Biochemist: The target is inositol monophosphatase from Actinomycetota, possibly just one domain of it: MAELTSVLKSSSSDEEILFALRQGAGIAQAVASTITDWSFSGAVSGQYRADLSVNDAVLGAFSGFGCGVLSEESGATGVVPTSPSELGEGLVIVVDPIDGSTNASRGIPWYATALCAVDQHGPRVAVVAQLCAPHVEYVAIRGKGAWRNGLALTAHSERPMAESVIGVSGPPPALRPWWQFRALGSAALDLCLVAEGALDGYLDCDTHGVWDYLASLLICQEAGVHIADAFGRDLCHFGHSERRTPVAARGKENLQALCDLRTASS

The starting binder is a nanobody: EVQLVESGGGLVQPGGSLTLSCAASGFTFSEYFMAWYRQAPGKKRELVAFIQTDGNGSYMDSVKGRFTISRDNAKNSVYLQMNSLRAEDTAVYYCAAISGYGAEKSWGQGTLVTVSS

A model of the two together, with the target as the first chain:
Amino acid sequence: MAELTSVLKSSSSDEEILFALRQGAGIAQAVASTITDWSFSGAVSGQYRADLSVNDAVLGAFSGFGCGVLSEESGATGVVPTSPSELGEGLVIVVDPIDGSTNASRGIPWYATALCAVDQHGPRVAVVAQLCAPHVEYVAIRGKGAWRNGLALTAHSERPMAESVIGVSGPPPALRPWWQFRALGSAALDLCLVAEGALDGYLDCDTHGVWDYLASLLICQEAGVHIADAFGRDLCHFGHSERRTPVAARGKENLQALCDLRTASS
Amino acid sequence: EVQLVESGGGLVQPGGSLTLSCAASGFTFSEYFMAWYRQAPGKKRELVAFIQTDGNGSYMDSVKGRFTISRDNAKNSVYLQMNSLRAEDTAVYYCAAISGYGAEKSWGQGTLVTVSS
């Protein structure tokens, strides 16, 4: 009989990895739909008890896969090396159990679970799943494309900055070369809006952990969106205490303009 | 057509035990994680336990140590052994496949468990 193990390695197919991530997202949705207690945990500033509940369930779903997990809420479990290049045949799943948990605590329907499987070559398979109606699912597979609810995402032409609607996290700068901005409260979903063409770019006016953006980074890349750190650092890393400043745009000209704006403001 | 038929519910005293069963059809059962959910009066449906394709079970804190989930892939069935039952376990219990996110879940009629002194 063929091995029916759920163990995930770099040799696992993209489809096996995606199926596993979708199981984790399904668990996150099931737990999130029952939560009524959005009080703070008291353990970490800004951490809700709900974050811990979703985190524990998602880690449970991954416990038999033999891969490392890097989670916003629980840090590293299993084998999580310093960087992706050290993975060999292993995988790490980078998890944000609830991106936008403040929105969720307030009843603002813009929050998601973000899951990204990483191999030695970087982000491999990504799922960003909205945990509230309308429950949109974004998926990407390195080299194979990106999808919103099963419909392929395609590249969009770069708009002039003066005609662009830019997603932002944190307080935007005083100089605003774009037409409009949106500060919606979930970096993971905001970046997915860039991938689908609803936003023309994204500018992090604050800073983020890798779990906030890594799944959406792959979704953006596979949809033809350029994404980089405003300060030139690698966006794919396993440092739980490390932060980055992701910037996304449909073309390199607008990407550079947003990066320049961000670095000039700090 | 996906069908899920829960059974085994009933009235039981605190501290008692019940075994719930779920017969599944209309999908490739062995490829999916299976789960038990419950819905108490006036509350949202909540996850209780789930089981991976290889039989590895996971539990919410409220039932850990008291409930055991198991599956029989040859019979397309999932089970929930409930021990040390408490009044707060009173609910209608449902099984479901954990399919891809965004997919509509199929629900059966459920089976009522009443824990009453």

Where does it sit?

Structural biologist: On a largely helical surface, bordered by loops and strands. Nobody has made or tested these binders, so structures and outcomes alike are predictions. Numbering runs sequentially along each chain and follows no antibody scheme.

Biochemist: With Ile98 to Leu and Tyr101 to Phe, both in CDR3, is the nanobody expected to keep, gain or lose binding?

Structural biologist: Likely to lose it. Ile98 lies against target Gln23, Gly26 and Ile27, and its backbone hydrogen-bonds to Gln23. Tyr101 nestles among target Ala25, Gln29, Ala129, His135 and Glu137 and bonds to the Gln130 backbone. Leucine branches differently and phenylalanine lacks the hydroxyl, but the mutant has no reliable pose, and either could be responsible.

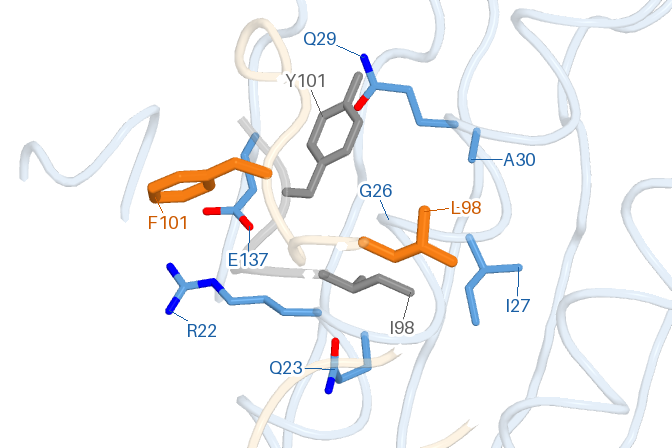
Ile98 to Leu and Tyr101 to Phe, with old side chains gray, new ones orange, and target residues including Gln23, Ile27 and Gln29 blue. Throughout, dashed lines are the polar contacts of just the one model drawn; the text goes by what most predictions agree on, which may be fewer bonds.

Biochemist: Which way does affinity move with Ile98 to Tyr and Tyr101 to Lys?

Structural biologist: Downward, in the prediction. The new contacts are uncertain. A bulky ring may crowd the target helix at Gly26, or a flexible, charged lysine may poorly replace Tyr101's flat surface.

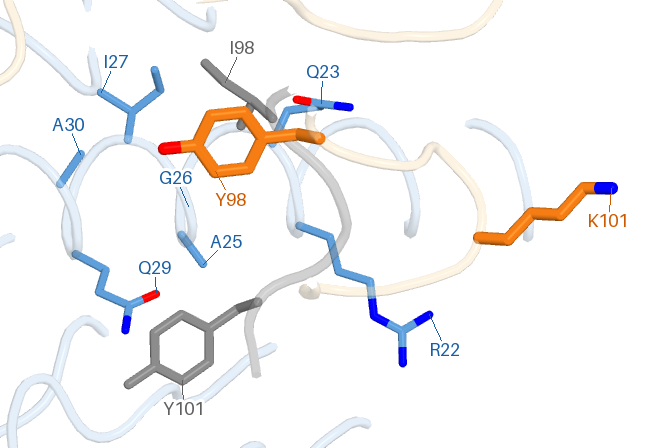
Ile98 to Tyr and Tyr101 to Lys, overlaid on the earlier pose near target Gln23, Gly26 and Gln29.

Biochemist: Hypothetically, would Tyr101 to His alone make binding worse or better?

Structural biologist: Worse, as modelled. The smaller ring might fill tyrosine's niche less well in this design, though no dependable placement supports that inference.

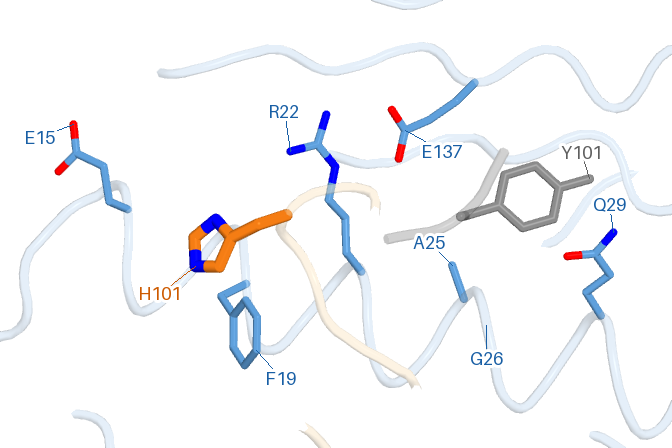
Tyr101 to His, overlaid on the earlier pose near target Ala25, Gln29 and Glu137.

Biochemist: Should Asn56 to Thr, in CDR2, keep, gain or lose binding?

Structural biologist: It is expected to keep it. Asparagine grazes target Ser63 and Gly64, and threonine only Ser63, so little seems at stake. The starting design stays.

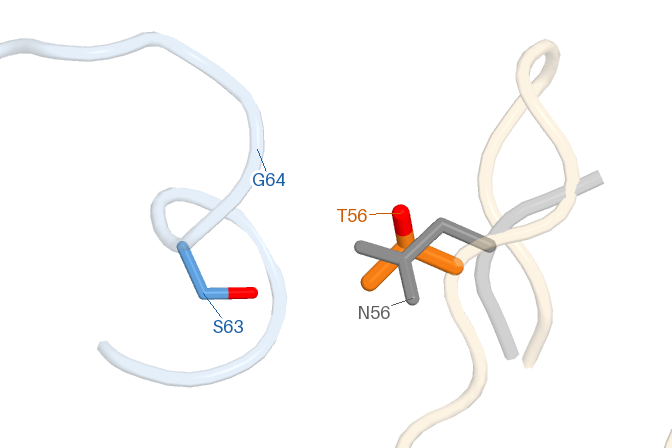
Asn56 to Thr beside target Ser63 and Gly64.

Biochemist: Where does affinity go with Phe33 to Trp in CDR1 and Gln52 to Leu in CDR2?

Structural biologist: It is predicted to fall. Phe33 rests on target Gln23 and Phe65, while Gln52 hydrogen-bonds to the target backbone at Ala61. Leucine's side chain cannot make that bond, and tryptophan may be too large, but how the mutant sits is unclear.

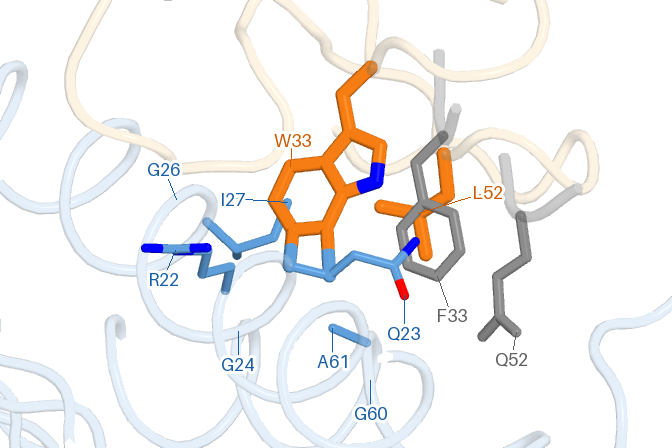
Phe33 to Trp and Gln52 to Leu near target Gln23, Ile27 and Ala61.

Biochemist: Would Ser58 to Thr in CDR2, with Tyr101 to Trp, bind worse or better?

Structural biologist: Neither, by prediction, so neither mutation is kept. Tryptophan occupies tyrosine's niche, also reaches target Leu131, and bonds to the target backbone at His135 instead of Gln130. Like serine, threonine only skims target Gly60, now brushing Asp56 too. Extra contact need not bring a gain.

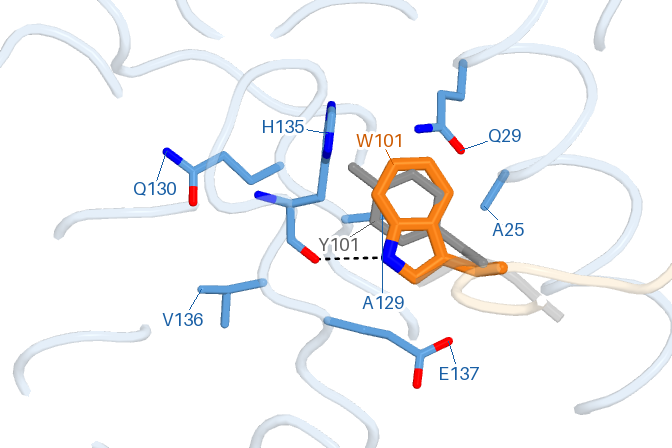
Tyr101 to Trp among target Ala25, Gln29, Gln130 and His135.

Biochemist: Is Asp54 to Asn, in CDR2, likely to keep, gain or lose binding?

Structural biologist: A gain is predicted, making this the best design so far. Aspartate lightly touches target Ser6, and asparagine Gly64. Elsewhere, binder Tyr101 gains a backbone-to-backbone hydrogen bond with target Arg22. Removing a negative charge near target Glu3 may help, but the faint local contacts don't explain the result.

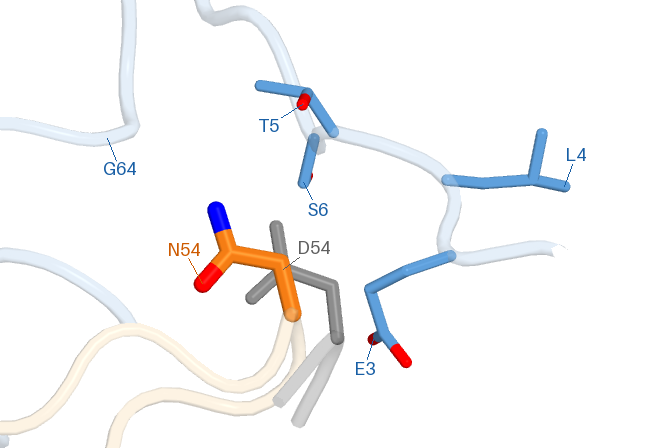
Asp54 to Asn near target Glu3, Ser6 and Gly64.

Biochemist: From there, which direction does affinity take with Ser58 to Lys and Gly100 to Asp?

Structural biologist: Steeply downward, as computed, with no trustworthy pose. Gly100, in CDR3, just brushes target Arg22, Gln23 and Gly26. There may be no room for a side chain, or the loop may need glycine's flexibility. Lysine could also interfere near target Gly60.

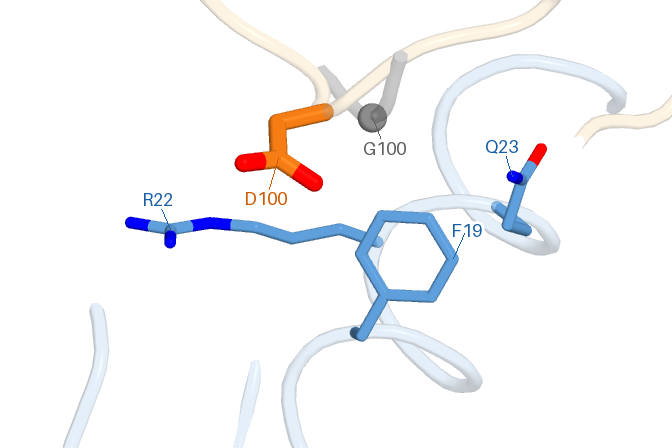
Gly100 to Asp near target Phe19, Arg22 and Gln23.

Biochemist: Would Phe33 to Thr with Phe50 to Ile make it worse or better?

Structural biologist: Predicted binding is worse. In the best design so far, Phe33 meets target Gln23 and Ala61, and CDR2's Phe50 covers target Ile27, Gly60 and Ala61. Smaller, branched residues probably cover that surface less fully, although their positions are unresolved.

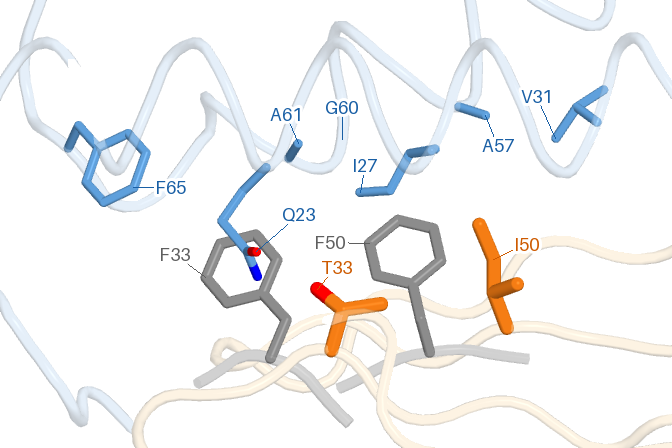
Phe33 to Thr and Phe50 to Ile near target Gln23, Ile27, Gly60 and Ala61.

Biochemist: With Asn54 present, do Phe33 to Trp and Gln52 to Leu keep, gain or lose binding?

Structural biologist: They are expected to lose a great deal. Here Gln52 hydrogen-bonds to target Ser63 and the Gly60 backbone. Again the mutant cannot be placed with confidence; lost polar bonds and crowding by tryptophan both remain plausible.

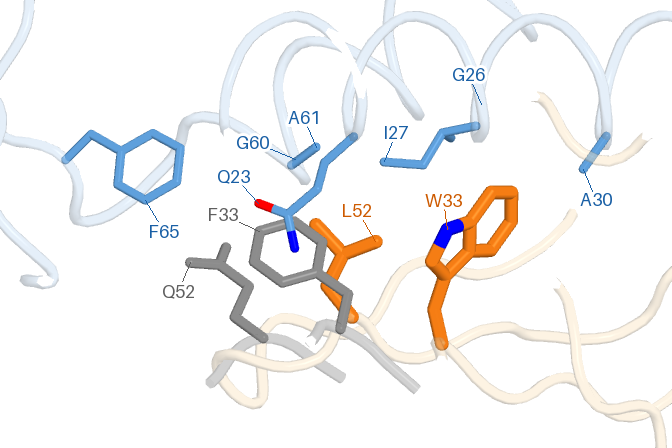
Phe33 to Trp and Gln52 to Leu near target Gln23, Gly60 and Ala61.

Biochemist: How does affinity move with Phe33 to Thr and Gly55 to Glu?

Structural biologist: Downward, as modelled, and the new arrangement is uncertain. Both mutants carrying Thr33 fare worse, suggesting that the ring against target Gln23 and Ala61 matters. Still, Gly55 could be shaping CDR2 despite having no consistent target contact.

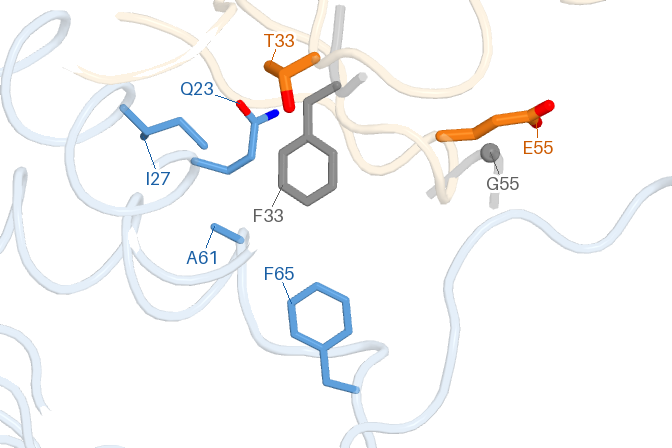
Phe33 to Thr and Gly55 to Glu, with target Gln23, Ile27, Ala61 and Phe65.

Biochemist: Hypothetically, is binding worse or better with Glu31 to Arg in CDR1 and Ser99 to Phe in CDR3?

Structural biologist: Far better, in the prediction, and this becomes the best design so far. Glutamate only grazes target Phe19 and Gln23, whereas arginine lies against Phe19; its flat, positive group generally suits aromatic rings. Phe99 brushes target Gln23, where serine has no lasting contact. Binder Gln52 also gains a bond to the target's Gly64 backbone, and binder Asn54 settles against target Leu4. Arginine offers the readier explanation, but neither mutation appears alone.

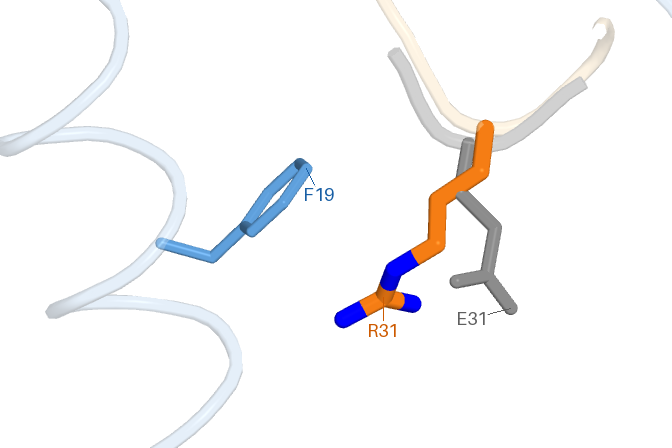
Glu31 to Arg beside target Phe19.

Biochemist: Does adding Tyr32 to Lys and Phe50 to Met keep, gain or lose binding?

Structural biologist: A large loss is predicted. Tyr32, in CDR1, also leans on target Phe19, and Phe50 spans target Ile27, Ala57, Gly60 and Ala61. Swapping rigid rings for flexible chains may loosen both patches, though no convincing pose emerges.

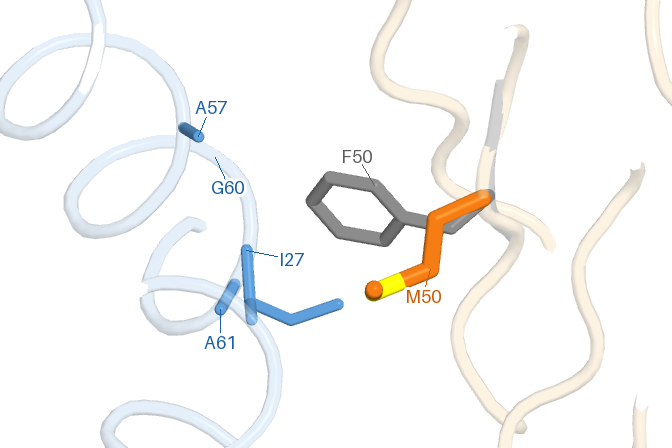
Phe50 to Met, overlaid on the earlier pose near target Ile27, Ala57, Gly60 and Ala61.

Biochemist: Which way does affinity go with Thr53 to Ser, in CDR2, and Tyr101 to His?

Structural biologist: Upward, as computed, so both are carried forward. Serine keeps threonine's light touch on target Leu4 but not Glu3. Histidine retains most of tyrosine's packing and the bond to target Gln130, losing those to Arg22 and His135. Binder Tyr37 gains contact with target Ala30, and Gln52 trades the target's Gly64 backbone for that of Ser63. These shifts don't clearly explain the gain. Histidine alone fares worse in the starting design, so Ser53 or the intervening mutations may make the difference.

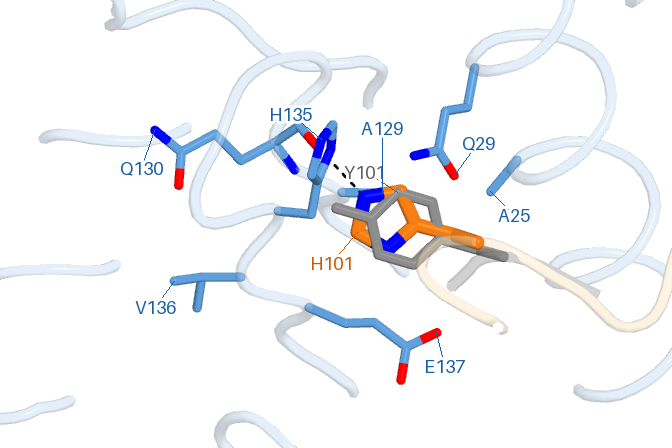
Tyr101 to His among target Ala25, Gln29, Gln130, His135 and Glu137.

Biochemist: Would Tyr32 to Asn with Gln52 to Val bind worse or better?

Structural biologist: Far worse, by prediction. Gln52 hydrogen-bonds to the target backbone at Gly60, Ala61 and Ser63, and to Ser63's side chain; valine merely rests on Ala61. Asparagine only skims target Phe19 and Gln23, giving up tyrosine's packing. Binder Tyr37 and His101 also lose their hold on target Ala30 and Glu137, respectively, suggesting a wider loosening.

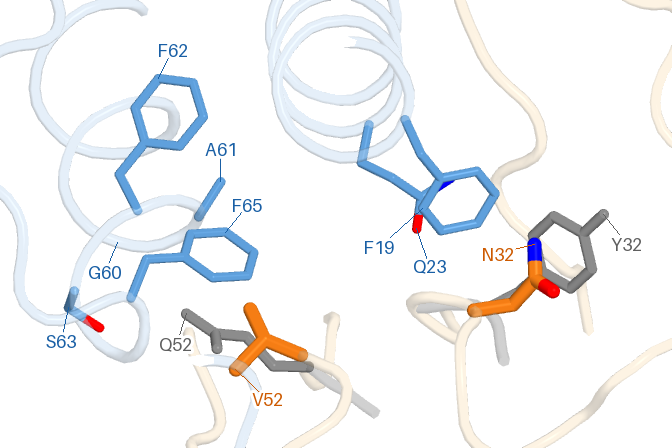
Tyr32 to Asn and Gln52 to Val near target Phe19, Gly60, Ala61 and Ser63.

Biochemist: Which design is best overall?

Structural biologist: The one with Glu31 to Arg, Thr53 to Ser, Asp54 to Asn, Ser99 to Phe and Tyr101 to His. Its interface is confidently modelled, and its predicted binding is far better than the start's.

Its sequence is: EVQLVESGGGLVQPGGSLTLSCAASGFTFSRYFMAWYRQAPGKKRELVAFIQSNGNGSYMDSVKGRFTISRDNAKNSVYLQMNSLRAEDTAVYYCAAIFGHGAEKSWGQGTLVTVSS

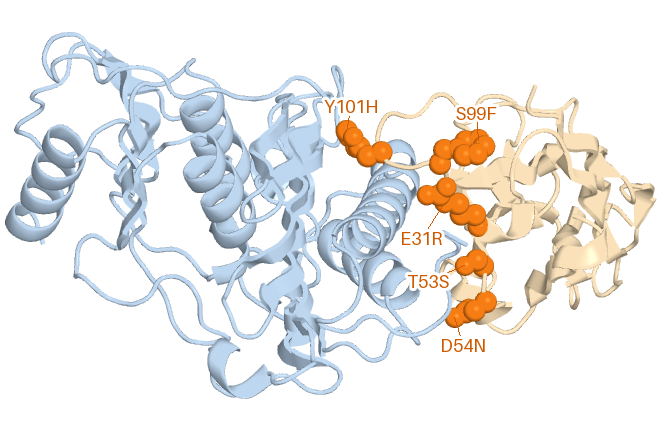
The whole final complex, with the target pale blue, the binder pale orange and side chains differing from the start as orange spheres.

Biochemist: What does this target want from a binder?

Structural biologist: The predictions favor broad packing on its helices, with hydrogen bonds alongside. Binder Arg31 and Tyr32 cover target Phe19, while Phe33 and Phe50 lay rings over the target surface around Ile27 and Ala61. Binder Ile98 fits against target Gly26 and Ile27, and framework Tyr37, Glu46 and Met60 meet target Ala30, Thr34 and Val31, respectively.

Binder position 52 appears to need a polar side chain, such as glutamine, that reaches the target backbone around Ala61. Position 101 suits a ring that can hydrogen-bond, with histidine's merit depending on context, and position 54 favors asparagine over aspartate.

The predictions discourage removing the rings at binder positions 32, 33 and 50, making 52 hydrophobic, or replacing Ile98 or Gly100, although each of those warnings rests on paired mutations.